Mutational analysis of a minibinder against a DUF2946 family protein

The target is a DUF2946 family protein from Azonexaceae, possibly a single domain of it. The binding site combines hydrophobic side chains from helices and strands with loops bearing tryptophans and polar residues.

Target sequence: MTVDLSAIAKWPNVPACHGWLSLDRRGTWRLQGERVTHRGLIEFINRQYGCDDSGCWFLQNGPQRVFVTLAYTPWVFRREAAAFVAHTGEPAGQIQAILIDEEGSILLASQLGIGLLDDRDLAHFLGECRNAQQQAVEERELCALMQGAPLGIYWQGLPLQPIKAADVAERYRFNPSP

Starting binder, 67 residues: PLTAVDYFLLGIYYVIEQDDDDDDDDSGSSWMRYGRRRLRAIVADGSNSSEIRYYARKALEYLERRQ

In silico complex, binder last:
Amino acid sequence: MTVDLSAIAKWPNVPACHGWLSLDRRGTWRLQGERVTHRGLIEFINRQYGCDDSGCWFLQNGPQRVFVTLAYTPWVFRREAAAFVAHTGEPAGQIQAILIDEEGSILLASQLGIGLLDDRDLAHFLGECRNAQQQAVEERELCALMQGAPLGIYWQGLPLQPIKAADVAERYRFNPSP
Amino acid sequence: PLTAVDYFLLGIYYVIEQDDDDDDDDSGSSWMRYGRRRLRAIVADGSNSSEIRYYARKALEYLERRQ
Repeated sequence: MTVDLSAIAKWPNVPACHGWLSLDRRGTWRLQGERVTHRGLIEFINRQYGCDDSGCWFLQNGPQRVFVTLAYTPWVFRREAAAFVAHTGEPAGQIQAILIDEEGSILLASQLGIGLLDDRDLAHFLGECRNAQQQAVEERELCALMQGAPLGIYWQGLPLQPIKAADVAERYRFNPSP
Repeated sequence: PLTAVDYFLLGIYYVIEQDDDDDDDDSGSSWMRYGRRRLRAIVADGSNSSEIRYYARKALEYLERRQ
């Protein structure tokens, strides 16, 4: 069966949709909390994902904006070889800053934008971190940094900077619940 | 009249219907069940245009084929 929705997609004054589409901490799209598993739909959402000047992220559904509730950040990154790739398949590009929140999550401020490192890559990422003596980082050092101690922990020469999770949205100018 | 959610669901069905992927989808999911109920209500509501009710009826036929 073929349904032609082109006439509907061109209706004026299509109301924006809120509270249905969400992005979880592993970069999975969810409708009313249930995972979207249809590949064509995922690819459509990934291609039409964007933000407005108010920092609200949305799926552009033809003339309609479908706002996304973010579990944390607008992007979720996975490690792929020597690079990071967003949940949409877009490359993160240059990593400009690295943040660690009070729960131990890593955030990458990248050329693409601010994103959460998927927890499946967290152990490998932390294993690549080095302290000021170029040695592997102990849990005690990491916890101290997360609480503001003035010690250096580095990933590929970039310092990990502590941040509170509650401050991320304001600092990076996005609205997680539009 | 169509709600924001109705427009969204119709758009989703268009994307899914146009895709040749035969892999299992979310046909038993709660949002698919909700969508079927909304489509029936849209068809039944005389305040909706005949064009909207036609497309809602077609989408409903598509979803019922997948049950």

The binder's first helix supplies most of the starting interface, joined by an aspartate-rich loop and two further helices. All structures and effects described here are model predictions, untested by experiment. Each mutant is made from the best binder so far, the incumbent, and compared with it.

F8L/S30H/E51V alters each binder helix. Phe8 lies among target Cys17, Trp20, Leu31, Leu59 and Val66, Ser30 hydrogen-bonds to target Glu34, and Glu51 grazes target Ala7 and Trp11. The mutant scores below the starting design and is dropped. Leu8 does not reach target Leu31 or Leu59, and His30 trades a side-chain hydrogen bond for packing. Either loss may contribute, but neither is tested alone.

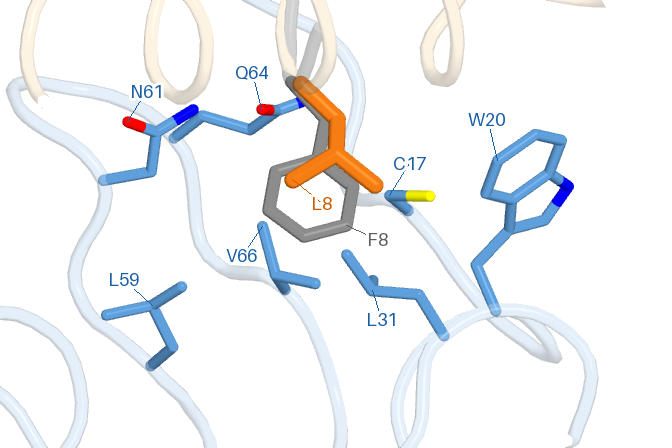
F8L near target Cys17, Trp20, Leu31 and Val66, with the old side chain gray, the new one orange and target residues blue. Each close-up shows one of several predicted models, with close polar atoms joined by dashes; the description keeps to bonds found in a majority of the models.

Y14F/V15F changes neighbors in the first helix, where Tyr14 touches target Leu5 and Val15 rests against target Leu41 and Phe44. Computed binding goes down. Phe14 adds target Ile8, but Phe15 loses target Leu41 and binder Ile12 loses target Leu31. A ring at position 15 may be too bulky for the helix to sit closely.

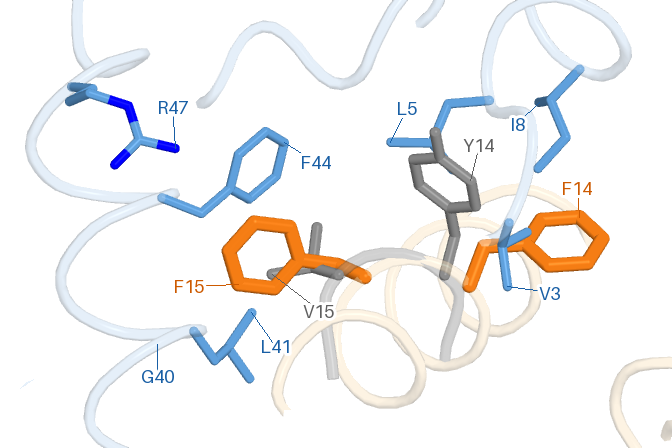
Y14F/V15F beside target Leu5, Ile8, Leu41 and Phe44.

Y34F removes the hydroxyl from a second-helix tyrosine that leans on target Trp20. The mutant scores level with the incumbent and is not kept. Phe34 preserves the contact, suggesting that the hydroxyl is dispensable.

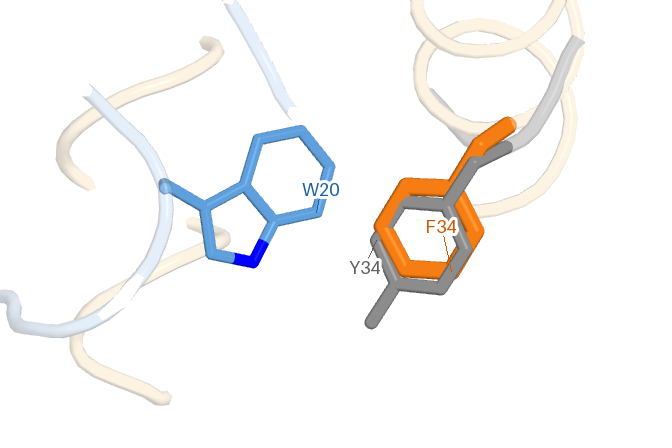
Y34F beside target Trp20.

I12M/Y14Q replaces first-helix Ile12, which contacts target Leu31 and Leu41, and Tyr14, next to target Leu5. The pair is predicted to stabilize the complex and becomes the incumbent. Both positions keep their partners, Gln14 adds target Ile8, and binder Gln18 and Asp19 now engage target Asp4 and Met1, respectively. A closer fit to the target's N-terminus may explain the gain, though neither mutation can be credited separately.

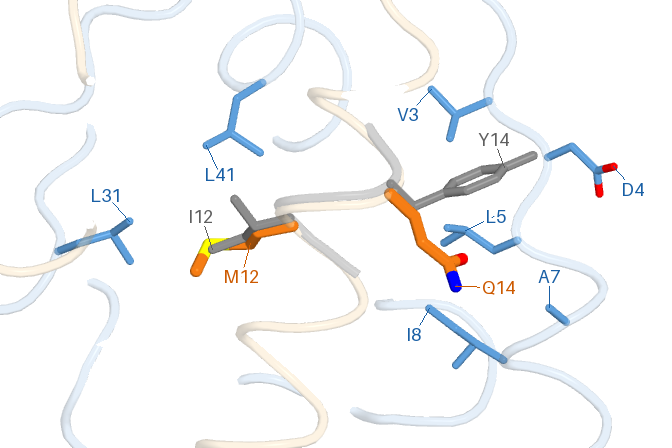
I12M/Y14Q with target Asp4, Leu5, Ile8, Leu31 and Leu41.

F8Q puts an amide into the hydrophobic pocket that Phe8 occupies between target Trp20 and the strands. It scores below the incumbent. Gln8 retains the backbone hydrogen bond to target Gln64 but gives up target Trp20, Leu31 and Leu59. Burying a polar side chain here probably carries a cost.

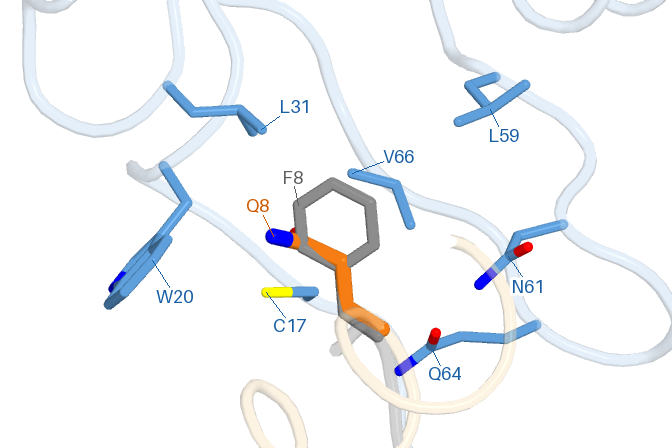
F8Q among target Cys17, Trp20, Leu31, Leu59 and Val66.

In L10V/D26M, the outgoing first-helix leucine touches target Trp11, and the loop aspartate hydrogen-bonds to target Thr37 and the His38 backbone. These mutations are predicted to destabilize the complex. Val10 contacts target Ile8 instead, while Met26 merely rests on target His38. The lost hydrogen bonds and the lost tryptophan contact are both plausible causes.

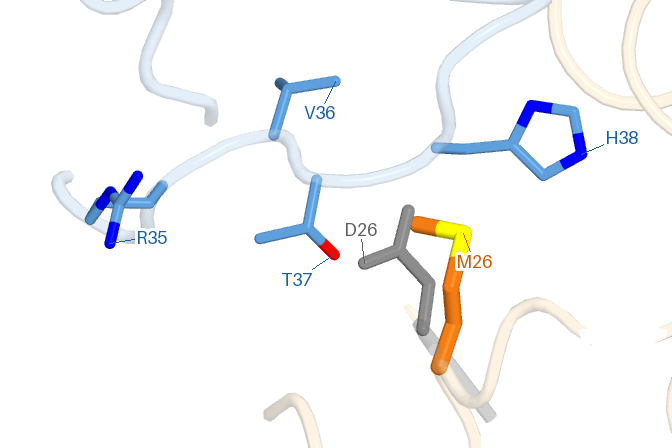
D26M beside target Val36, Thr37 and His38.

Y7L replaces a first-helix ring that spans target Trp11, Val14 and Pro15. Computed binding falls. Of these partners Leu7 keeps only Pro15, and binder Leu10, Val15 and Gln18 also lose interactions. A flat ring seems to cover this loop better and may help position the helix.

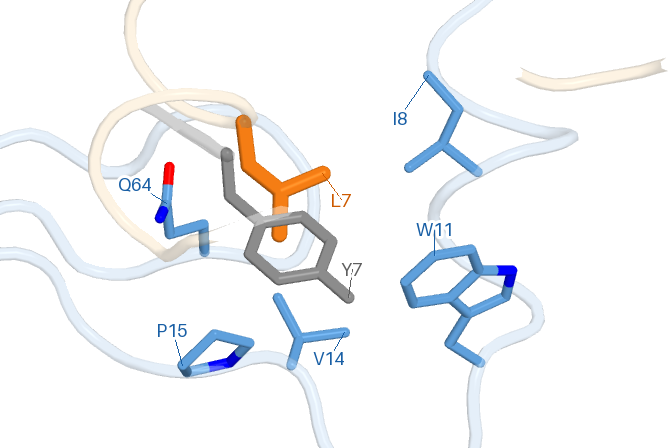
Y7L facing target Trp11, Val14 and Pro15.

F8W enlarges the ring enclosed by target Cys17, Trp20, Leu31, Leu59 and Val66. The mutant scores far below the incumbent. Trp8 keeps every partner and adds target Asn61, so the contacts alone do not explain the drop. The indole may overfill the pocket.

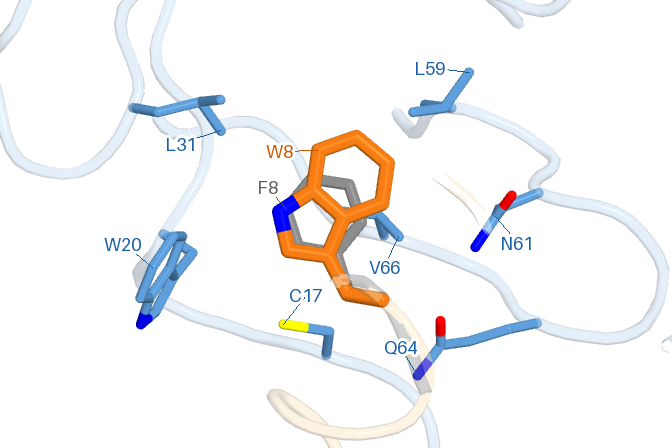
F8W among target Trp20, Leu31, Leu59, Asn61 and Val66.

S27Y changes a loop serine with no persistent target contact. Computed binding goes up, and the mutation is carried forward. Tyr27 has no lasting partner either, but neighboring Asp26 now nestles against target Val36 and Thr37. The benefit is probably indirect, through the conformation of the binder's loop.

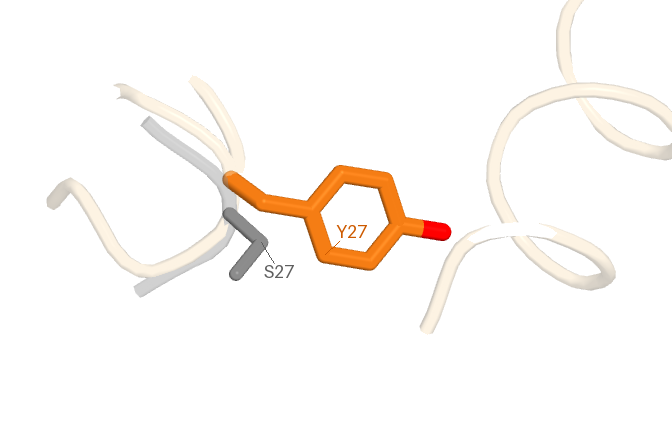
S27Y, with no target residue close enough to be drawn.

L10I/D23P/W31Y affects Leu10 on target Trp11, loop residue Asp23 in a salt bridge with target Arg39, and second-helix Trp31 against target Trp20, Leu31 and Leu41. The combination is predicted to destabilize the complex greatly. Ile10 keeps its partner, but the salt bridge disappears, and Tyr31 loses target Trp20 and Leu41 while gaining Glu34. Lost charge pairing and reduced hydrophobic coverage may both matter.

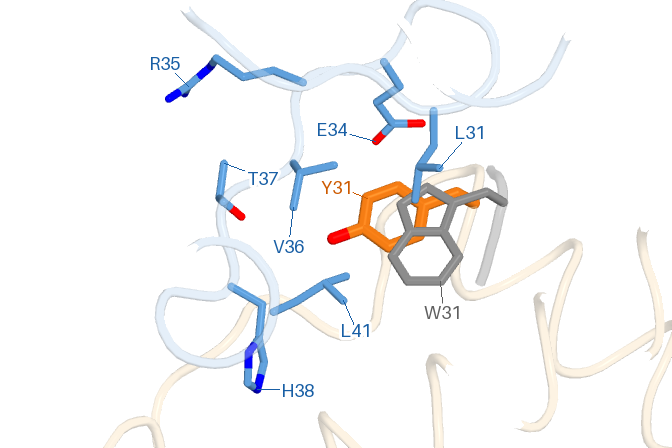
W31Y near target Leu31, Glu34 and Leu41.

V5T/L9F alters first-helix residues that both touch target Trp20. Computed binding is essentially unchanged, so the incumbent stays. Both replacements still meet the tryptophan, and Thr5 hydrogen-bonds to it. That bond may only repay the cost of taking the hydroxyl out of water.

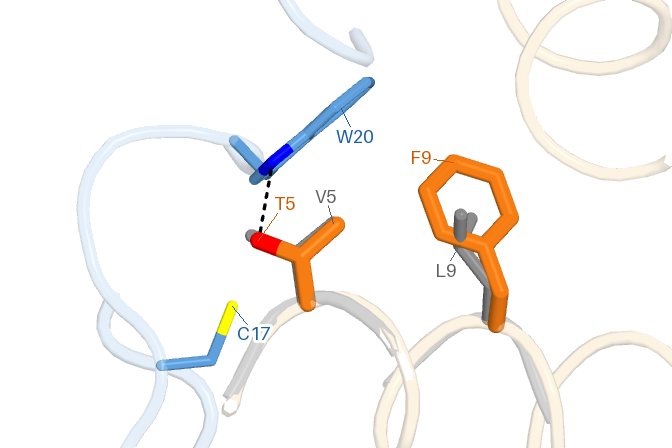
V5T/L9F beside target Cys17 and Trp20.

Y34V/I52V shrinks Tyr34, on target Trp20, and third-helix Ile52, on target Trp11. Computed binding drops sharply. Each valine still reaches its tryptophan but presumably covers less of it. Together with the tolerance of Y34F, this suggests a preference for a ring at position 34, although I52V may share or carry the cost.

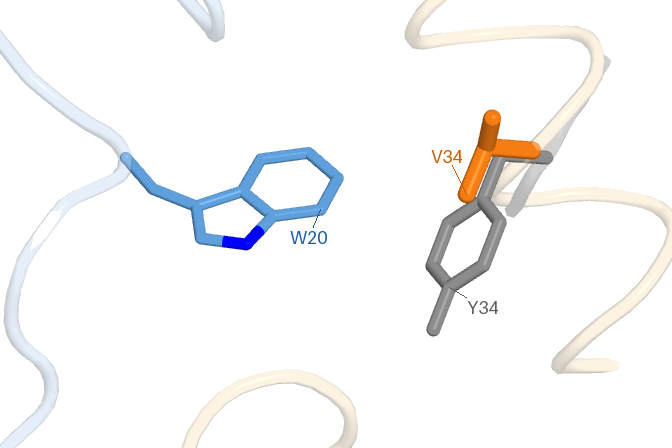
Y34V beside target Trp20.

F8L/M12L/D19N replaces Phe8, now against target Cys17, Trp20, Leu31 and Val66; Met12, against target Leu41, Phe44 and Leu59; and loop residue Asp19, against target Met1 and His38. The mutant scores above the incumbent and succeeds it. Leu8 releases target Leu31, which Leu12 picks up while leaving Phe44 and Leu59. Asn19 hydrogen-bonds to the backbone of target Thr2 and, through its own backbone, to target His38. Since F8L earlier appeared in a losing mutant, its value may depend on its companions, or the new hydrogen bonds may outweigh its cost.

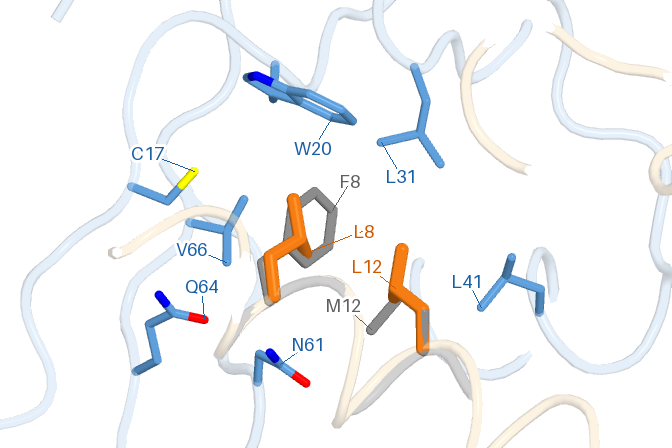
F8L/M12L among target Cys17, Trp20, Leu31, Leu41 and Val66.

Y7H substitutes a smaller ring for the tyrosine lying across target Trp11, Val14 and Pro15. Predicted stability hardly changes, and Tyr7 is retained. His7 keeps those partners and the backbone hydrogen bond to target Asn61. The contrast with Y7L points to ring shape as the useful feature.

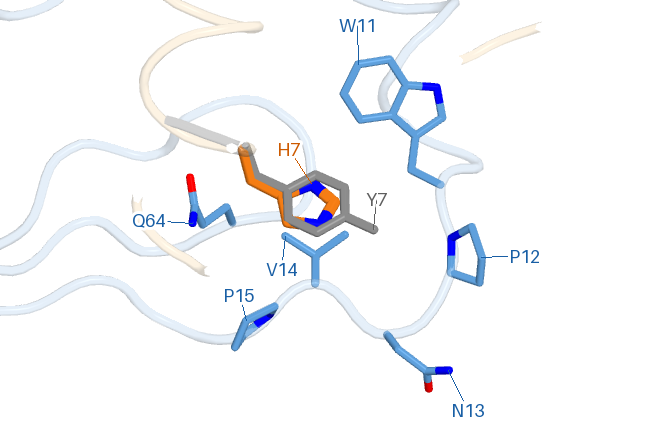
Y7H facing target Trp11, Val14 and Pro15.

Y55Q removes a third-helix ring in contact with target Ala7. It scores about the same as the incumbent and is not adopted. Gln55 only brushes the alanine, implying that this contact contributes little.

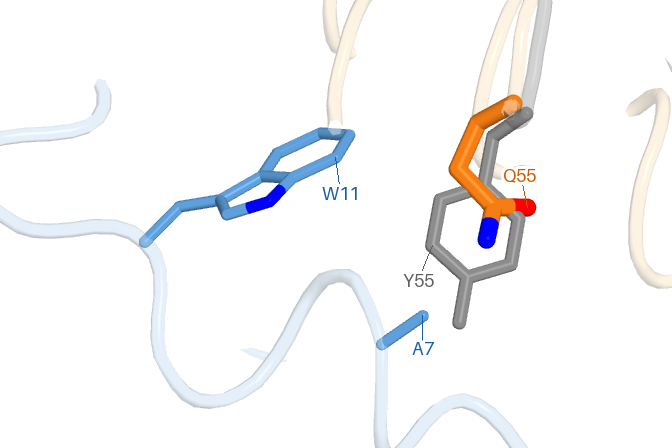
Y55Q near target Ala7 and Trp11.

V5F/I16F/D21N changes Val5 on target Trp20, first-helix Ile16 on target His38 and Leu41, and loop residue Asp21, also on His38. A large destabilization of the complex is predicted. The phenylalanines keep these partners, but Asn21 disengages, and binder Leu8 and Leu12 lose target Cys17 and Leu31, respectively. The added bulk may lever the helix away, though the individual effects are unresolved.

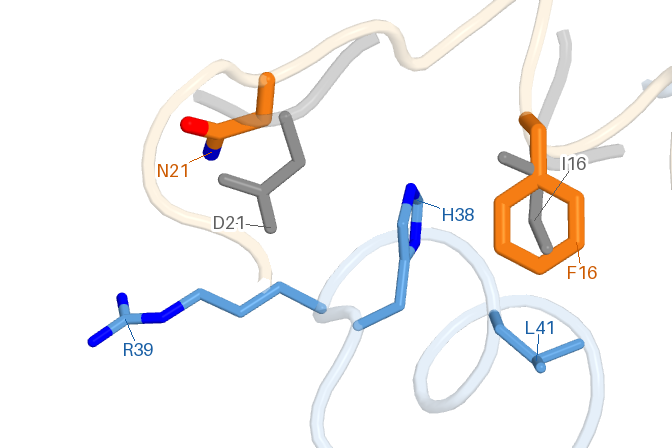
I16F/D21N near target His38, Arg39 and Leu41.

The best design overall carries F8L/I12L/Y14Q/D19N/S27Y relative to the starting binder. It scores far above the start, and its interface is predicted with confidence.

Final binder: PLTAVDYLLLGLYQVIEQNDDDDDDDYGSSWMRYGRRRLRAIVADGSNSSEIRYYARKALEYLERRQ

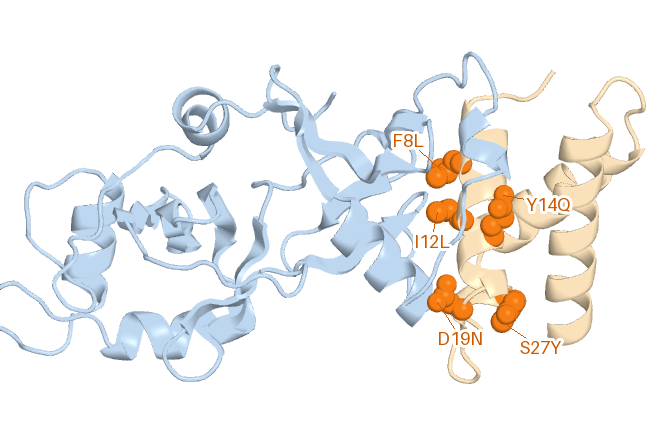
The final complex, with the target pale blue, the binder pale orange and side chains that differ from the start as orange spheres.

Against this target, the predictions favor a first helix with moderately sized hydrophobic side chains at binder positions 8, 12, 15 and 16, facing the surface that runs from target Trp20 and Val66 to Leu31, Leu41 and Phe44. Position 8 accepts phenylalanine, or leucine alongside Leu12 and Asn19, and position 7 prefers a ring over target Trp11, Val14 and Pro15. Evidence from combined mutations, which is less direct, supports keeping binder Trp31, a ring at position 34 and Ile52 as hydrophobic anchors. It also favors Gln14 and Asn19 by the target's N-terminus, and Asp26 hydrogen-bonded to target Thr37 and His38. Binder Tyr27 appears to help without steady contact. The changes to avoid are glutamine or tryptophan at position 8, leucine at position 7 and, more tentatively, phenylalanine at positions 15 and 16.